Side chain choices in a minibinder against YedF

The binder covers a patch of the bacterial selenium metabolism protein YedF where a serine, cysteine and proline loop meets neighbouring helices. Nonpolar side chains lie beside the loop, and lysines and glutamates form a charged edge beyond them.

The target sequence is: MNNVVDARGLSCPLPVLKAKEAIEKGDEKIEVLVDNNTALENVTRLAKSKGFAVVHQKSVEGDWQIFISREKS

The starting minibinder, 88 residues long, is: SNVVLNDDEIEKLIKKFIKRLKKLLAKLAKKKIKKGKKEEALDDVKLGLIQADFAFNDLKKKPGLTLKEFEREEKEFMRNVVAYFDQN

This is the structural model for those sequences.
Amino acid sequence: MNNVVDARGLSCPLPVLKAKEAIEKGDEKIEVLVDNNTALENVTRLAKSKGFAVVHQKSVEGDWQIFISREKS
Amino acid sequence: SNVVLNDDEIEKLIKKFIKRLKKLLAKLAKKKIKKGKKEEALDDVKLGLIQADFAFNDLKKKPGLTLKEFEREEKEFMRNVVAYFDQN
Repeated sequence: MNNVVDARGLSCPLPVLKAKEAIEKGDEKIEVLVDNNTALENVTRLAKSKGFAVVHQKSVEGDWQIFISREKS
Repeated sequence: SNVVLNDDEIEKLIKKFIKRLKKLLAKLAKKKIKKGKKEEALDDVKLGLIQADFAFNDLKKKPGLTLKEFEREEKEFMRNVVAYFDQN
């Protein structure tokens, strides 16, 4: 099971800070849930800046699922 | 009444906010450093400042931005920062 960070309903800078916290725990795969495009962009930028691969998709409910994975060891 | 801000006023307000935010982040980081998490705390400070730069440069692109709207965003950002550090 992936480490899931639910940041829906949270405003800047919380989605990014919570994503950073999860990344720093050393998990190889992290899922972040956000409910707006600004949070999607900021979490994506953070993860990519730390060397992670990022893909995203819209959930059934219209929120964003952000899948963050370590690209290299 | 709500006063619409021009570009110069917005830039001055952003600079003033960043100065206040730096002081707040430094204070909050000291508590986390005392818990032995210095590297994490310093990274939190850097990221918080980067996020403020992104958020408020995006905010200044909003046509008709009022002082009340700016102050609301300012307070919300600071509250979120405090809440994050309180959880850690």

The binder's second helix runs from the target's Lys20, Glu24 and Lys50 past Val16 to Asn42 and Arg45. Its third helix covers the target's loop, Ser11 to Pro13, and reaches Leu17. However plausible, all structures and binding effects here are computed, not measured. Each variant carries two binder mutations and is compared with the template, the best design so far, which is replaced only when a variant improves on it.

The first variant has phenylalanine in place of Asp44 and glutamate in place of Phe77, and its predicted affinity falls sharply. In the template, Asp44 forms a salt bridge with target Lys20, and Phe77 rests against target Cys12 and Pro13. The variant cannot be placed reliably, but losing an ion pair and charging a nonpolar contact could both be costly.

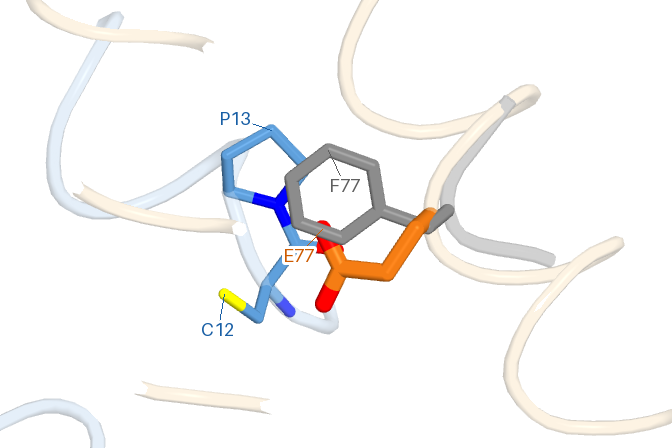
Glutamate (orange) in place of Phe77 (gray), overlaid on the template's pose, with target Cys12 and Pro13 (blue). The close-ups each come from a single predicted structure, whose polar contacts are dashed; some don't hold up in repeat predictions, and the text doesn't count them.

Here glutamine in place of Asp43, with alanine in place of Tyr84, greatly lowers predicted binding. Asp43 pairs with the target's Lys20 and Lys50, while Tyr84 covers its Leu17. No dependable complex emerges, perhaps because glutamine lacks the charge for the first role and alanine the reach for the second.

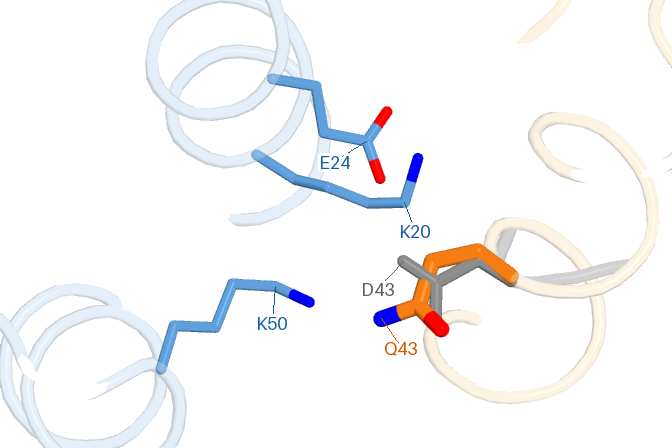
Glutamine in place of Asp43, overlaid on the template's pose, with target Lys20, Glu24 and Lys50.

Isoleucine in place of Ala55 and histidine in place of Asn88, applied to the template, yield a much looser binder in the prediction. The original residues only graze target Cys12 and Glu21, respectively, and the variant's position is uncertain, so the contacts do not explain the loss.

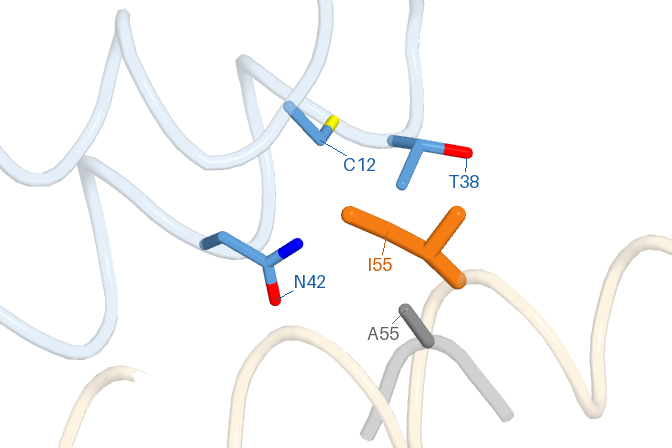
Isoleucine in place of Ala55, with target Cys12, Thr38 and Asn42.

With serine in place of Gln51 and aspartate in place of Gln87, computed affinity falls. Gln51 nestles among target Cys12, Pro13, Val16 and Asn42, hydrogen bonding to the last, and Gln87 hydrogen bonds to target Lys18. The shorter replacements may not span these distances, though their contacts are unresolved.

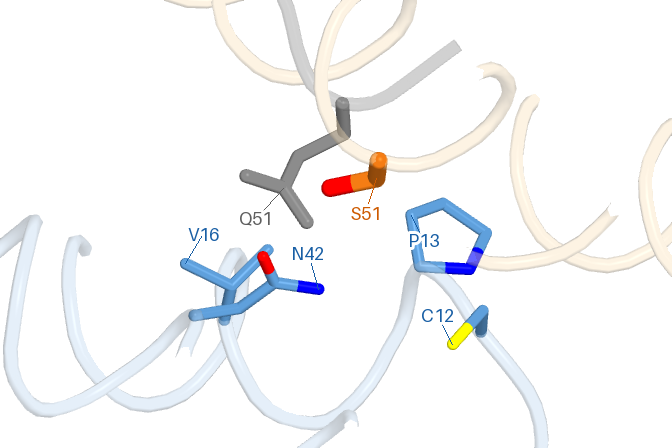
Serine in place of Gln51, with target Cys12, Pro13, Val16 and Asn42.

Serine in place of both Asp43 and Phe77 lowers predicted binding. The model settles on no clear arrangement. A small, neutral side chain presumably replaces neither the aspartate's attraction to the target lysines nor the ring's broad contact with the target loop.

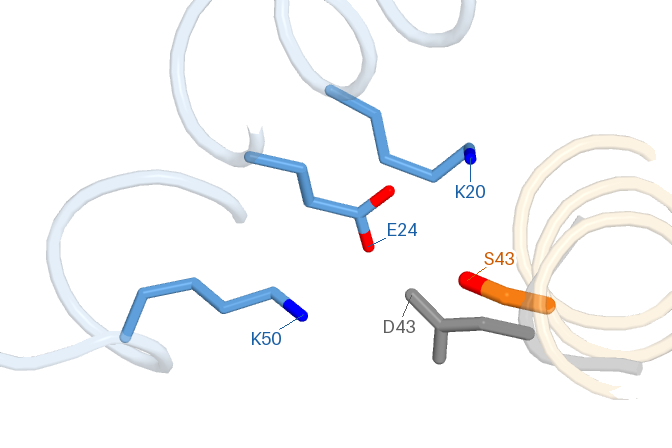
Serine in place of Asp43, with target Lys20, Glu24 and Lys50.

Glutamate in place of Gln51 and glycine in place of Asn80 yield a binder expected to hold more loosely. Asn80 hydrogen bonds to target Ser11 and to the backbone of Ser11 and Cys12, and touches target Leu14. The new geometry is uncertain, but glycine has no side chain for this work and can destabilize a helix, while glutamate lacks glutamine's hydrogen bond donor.

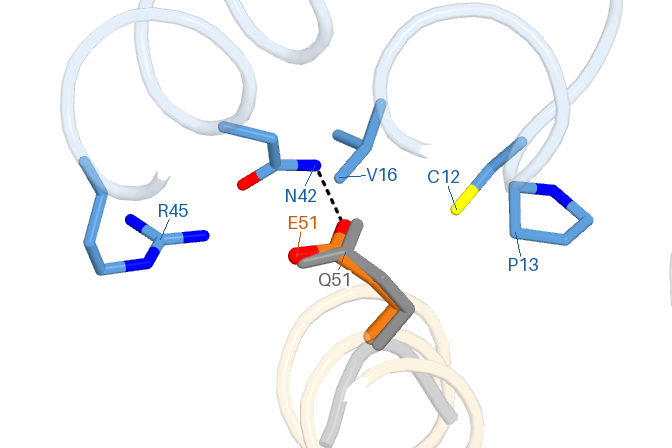
Glutamate in place of Gln51, with target Pro13, Val16, Asn42 and Arg45.

When the binder takes arginine in place of both Leu47 and Asn88, its predicted affinity drops steeply. Leu47 lies against target Val16, Leu17, Lys20 and Leu46, whereas Asn88 is peripheral. A long cation beside the target's Lys20 may be repelled, although there is no trustworthy structure to confirm it.

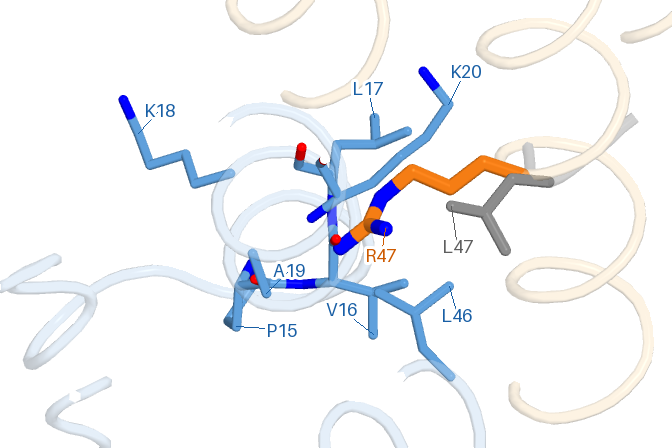
Arginine in place of Leu47, overlaid on the template's pose, with target Val16, Leu17, Lys20 and Leu46.

Here threonine in place of Leu47, with valine in place of Asn80, lowers computed binding. The binding mode is unresolved. Valine cannot reproduce the asparagine's hydrogen bonds to the target loop, and threonine probably gives up some of leucine's packing without offering a charge in return.

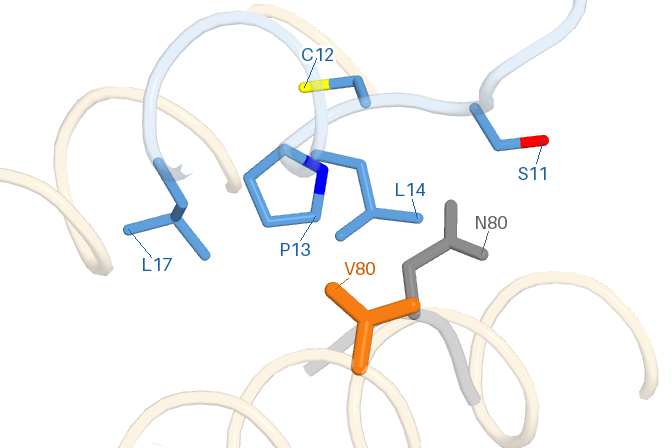
Valine in place of Asn80, with target Ser11, Cys12, Pro13 and Leu14.

Leucine in place of Gln51 and histidine in place of Ala55 yield a weaker predicted binder. Leucine is about the size of glutamine but cannot hydrogen bond to target Asn42, which may account for the loss. Without a reliable complex, the effect of histidine near target Cys12 remains open.

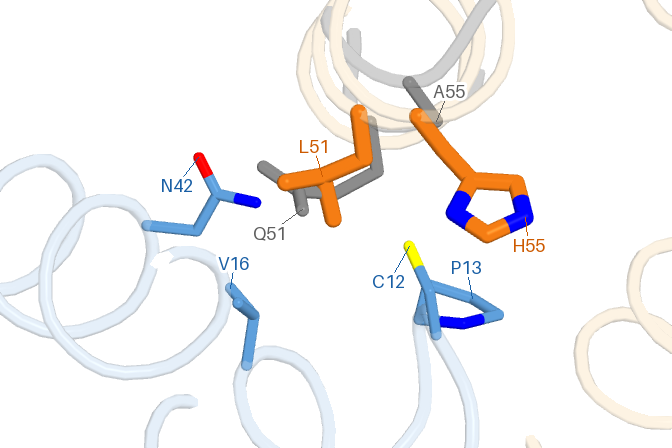
Leucine in place of Gln51 and histidine in place of Ala55, with target Cys12, Pro13, Val16 and Asn42.

With leucine again in place of Gln51, now alongside isoleucine in place of Phe54, modelled affinity falls. Besides the amide, this removes a ring that lies against target Arg45. A flat aromatic face generally suits arginine better than a branched chain does, though the new contacts cannot be assigned.

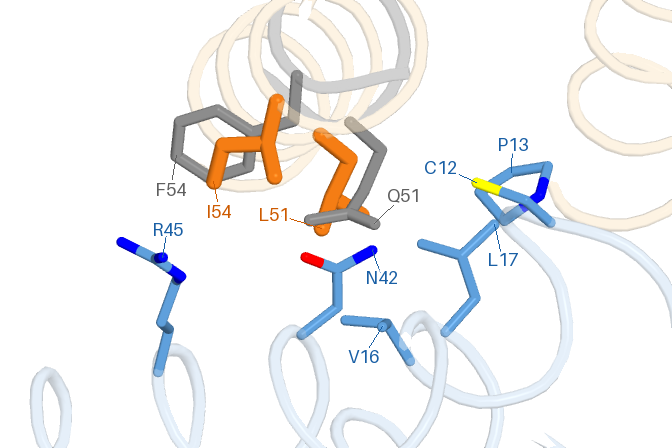
Leucine in place of Gln51 and isoleucine in place of Phe54, with target Pro13, Val16, Asn42 and Arg45.

Glutamine in place of Asp43, combined with lysine in place of Glu76, strongly lowers predicted binding. The template uses these acids to pair with the target lysines and to hydrogen bond to target Ser11. The variant finds no convincing placement, and its more positive charge probably suits this lysine-rich surface poorly.

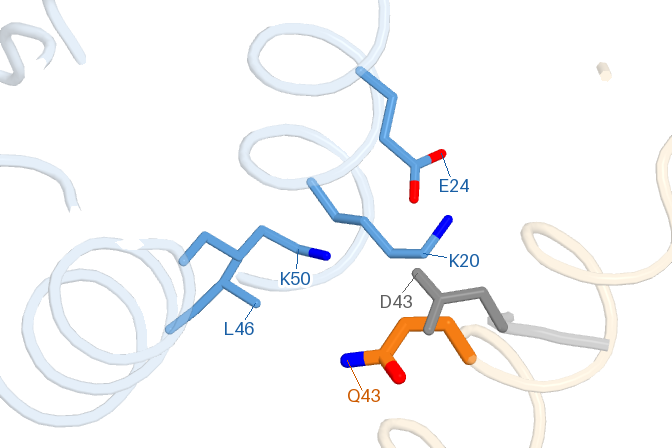
Glutamine in place of Asp43, with target Lys20, Glu24, Leu46 and Lys50.

Histidine in place of Gln51 and glycine in place of Val81 yield a far looser binder by prediction. Both original residues touch target Pro13, from different helices. The variant's fit is undetermined, but a rigid ring on one side and a gap on the other could spoil the seat for the proline.

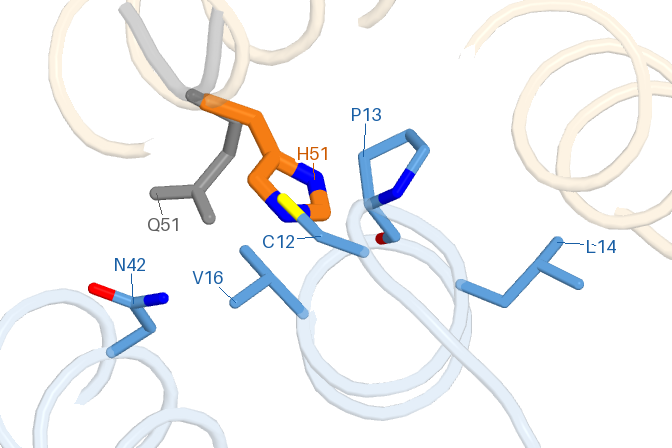
Histidine in place of Gln51, overlaid on the template's pose, with target Cys12, Pro13, Val16 and Asn42.

With isoleucine in place of Gly48 and histidine in place of Ala55, predicted affinity rises sharply. Glycine makes no lasting contact, whereas isoleucine reaches target Leu17. Histidine settles against target Cys12, which alanine only brushes, and binder Tyr84 gains contact with target Glu21. Filling unused space likely helps, as may replacing a glycine within a helix, but neither mutation is tested alone. This variant becomes the template.

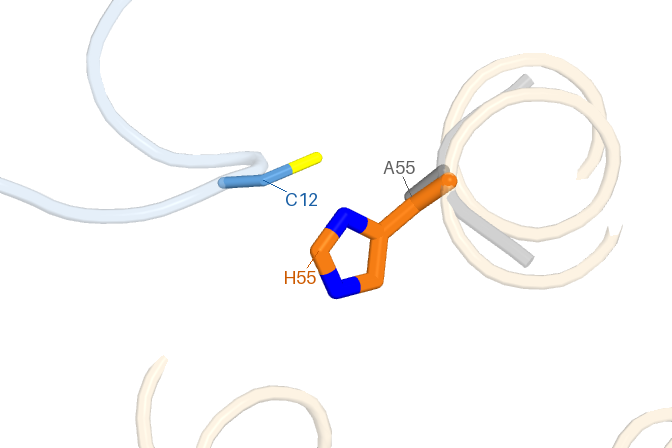
Histidine in place of Ala55, with target Cys12.

Here methionine in place of Ile48, with threonine in place of Gln51, greatly lowers computed binding. Methionine still meets target Leu17, but threonine keeps only target Pro13, losing Val16 and the hydrogen bond to Asn42. Binder Asp43 also parts from target Lys20, and binder Asn80 from the backbone of target Ser11. A new hydrogen bond from binder Asp58 to target Thr38 apparently cannot compensate.

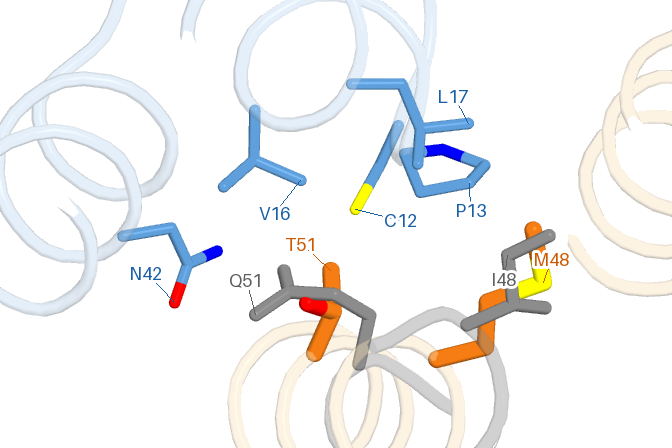
Threonine in place of Gln51 and methionine in place of Ile48, with target Pro13, Val16, Leu17 and Asn42.

Lysine in place of Glu40 and aspartate in place of Leu47 yield a tighter predicted binder. Glu40 faces a like charge in target Glu24, and lysine turns this into a salt bridge. Aspartate gives up leucine's contacts with target Val16 and Leu46, but stays against target Lys20 and forms salt bridges with it and Lys50. These gains seem to outweigh the costs: binder Lys40 lies near target Lys20, binder Asp44 nears target Glu24, and binder Asp43 fits less closely against Lys20. Both mutations pass into the template.

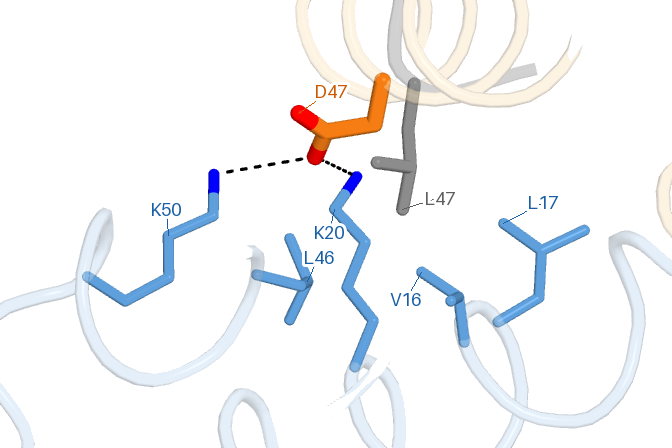
Aspartate in place of Leu47, with target Val16, Leu17, Lys20, Leu46 and Lys50.

When this template takes glutamine in place of Phe77 and isoleucine in place of Asn80, its predicted affinity falls steeply. Glutamine trades the ring's packing for a hydrogen bond to the backbone of target Cys12. Isoleucine touches target Pro13 and Leu14 but loses the asparagine's hydrogen bonds. Binder Glu76 and Ile48 also release target Ser11 and Leu17. The loop appears to need its polar and nonpolar partners in particular places.

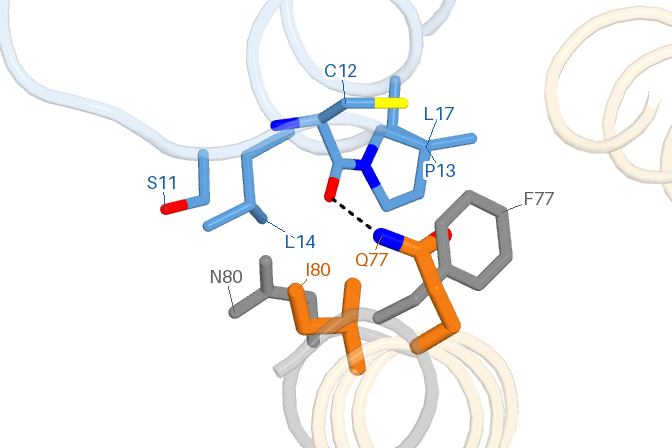
Isoleucine in place of Asn80 and glutamine in place of Phe77, with target Ser11, Cys12, Pro13 and Leu14.

Tryptophan in place of Asp43, with leucine in place of Glu76, greatly lowers modelled binding. Tryptophan merely skims target Lys20, where aspartate bridges to Lys20 and Lys50. Leucine scarcely reaches target Ser11, the glutamate's hydrogen bond partner. Hydrophobic bulk seems a poor substitute for these polar contacts.

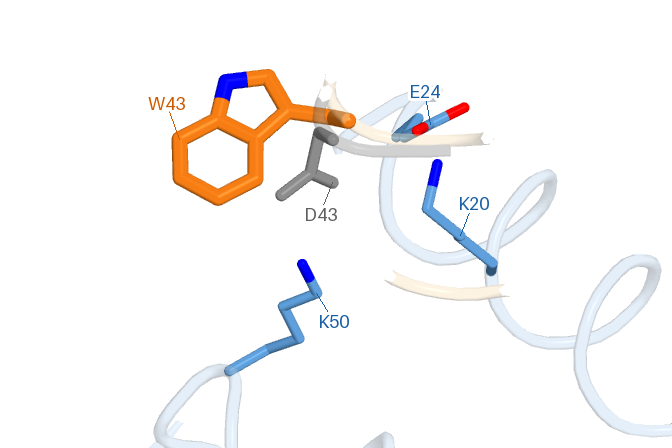
Tryptophan in place of Asp43, with target Lys20, Glu24 and Lys50.

Lysine in place of Asp43 and glutamate in place of Asn88 yield a binder expected to be much looser. The lysine loses the aspartate's salt bridges and hardly engages target Lys20 or Glu24, while the glutamate loses Asn88's hydrogen bond to target Glu21. Binder Lys40 switches from target Glu24 to Glu21, and binder Asp47 separates from target Lys50, suggesting that altered charges unsettle the surrounding network.

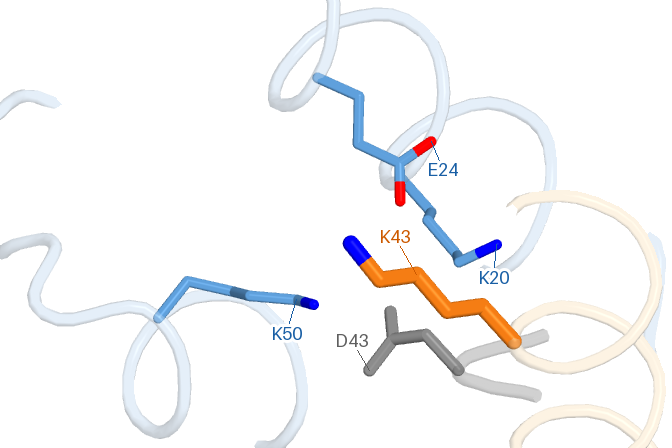
Lysine in place of Asp43, with target Lys20, Glu24 and Lys50.

With phenylalanine in place of both His55 and Asn80, computed affinity falls. Position 55 keeps its contact with target Cys12. At position 80, the ring lies against target Pro13 and Leu14, but the hydrogen bonds to the loop vanish, as does that of binder Glu76. Binder Ile48 also leaves target Leu17. Added packing elsewhere seems insufficient to repay these losses.

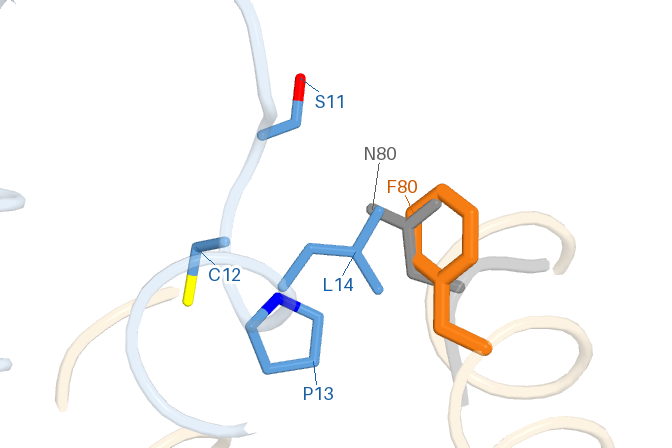
Phenylalanine in place of Asn80, with target Ser11, Cys12, Pro13 and Leu14.

The best design overall carries Lys40, Asp47, Ile48 and His55. Its interface is modelled with confidence, and it is predicted to bind far better than the starting design.

Its sequence is: SNVVLNDDEIEKLIKKFIKRLKKLLAKLAKKKIKKGKKEKALDDVKDILIQADFHFNDLKKKPGLTLKEFEREEKEFMRNVVAYFDQN

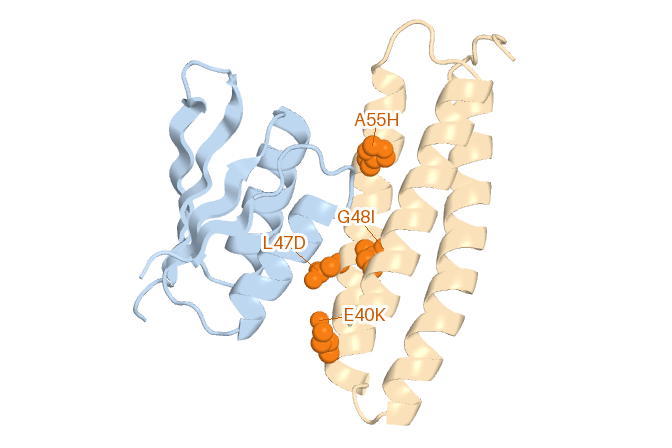
The whole final complex, with the target pale blue, the binder pale orange and side chains that differ from the start as orange spheres.

Because the mutations come in pairs, preferences at single positions are inferences. At the target's charged edge, the predictions favor complementary charges: aspartates at binder positions 43, 44 and 47 around target Lys20 and Lys50, and lysine at binder position 40 opposite target Glu24. Across the middle, they favor binder Ile48 and Tyr84 against target Leu17, binder Phe54 against target Arg45, and binder Gln51, which combines packing with a hydrogen bond to target Asn42.

At the target's loop, the predictions favor close packing from the binder's His55, Phe77 and Val81, together with hydrogen bonds from its Glu76 and Asn80. The changes to avoid are neutralizing or reversing the charge at position 43, putting a positive charge at 47, making 77 polar, and exchanging the amides at 51 and 80 for smaller or purely hydrophobic side chains.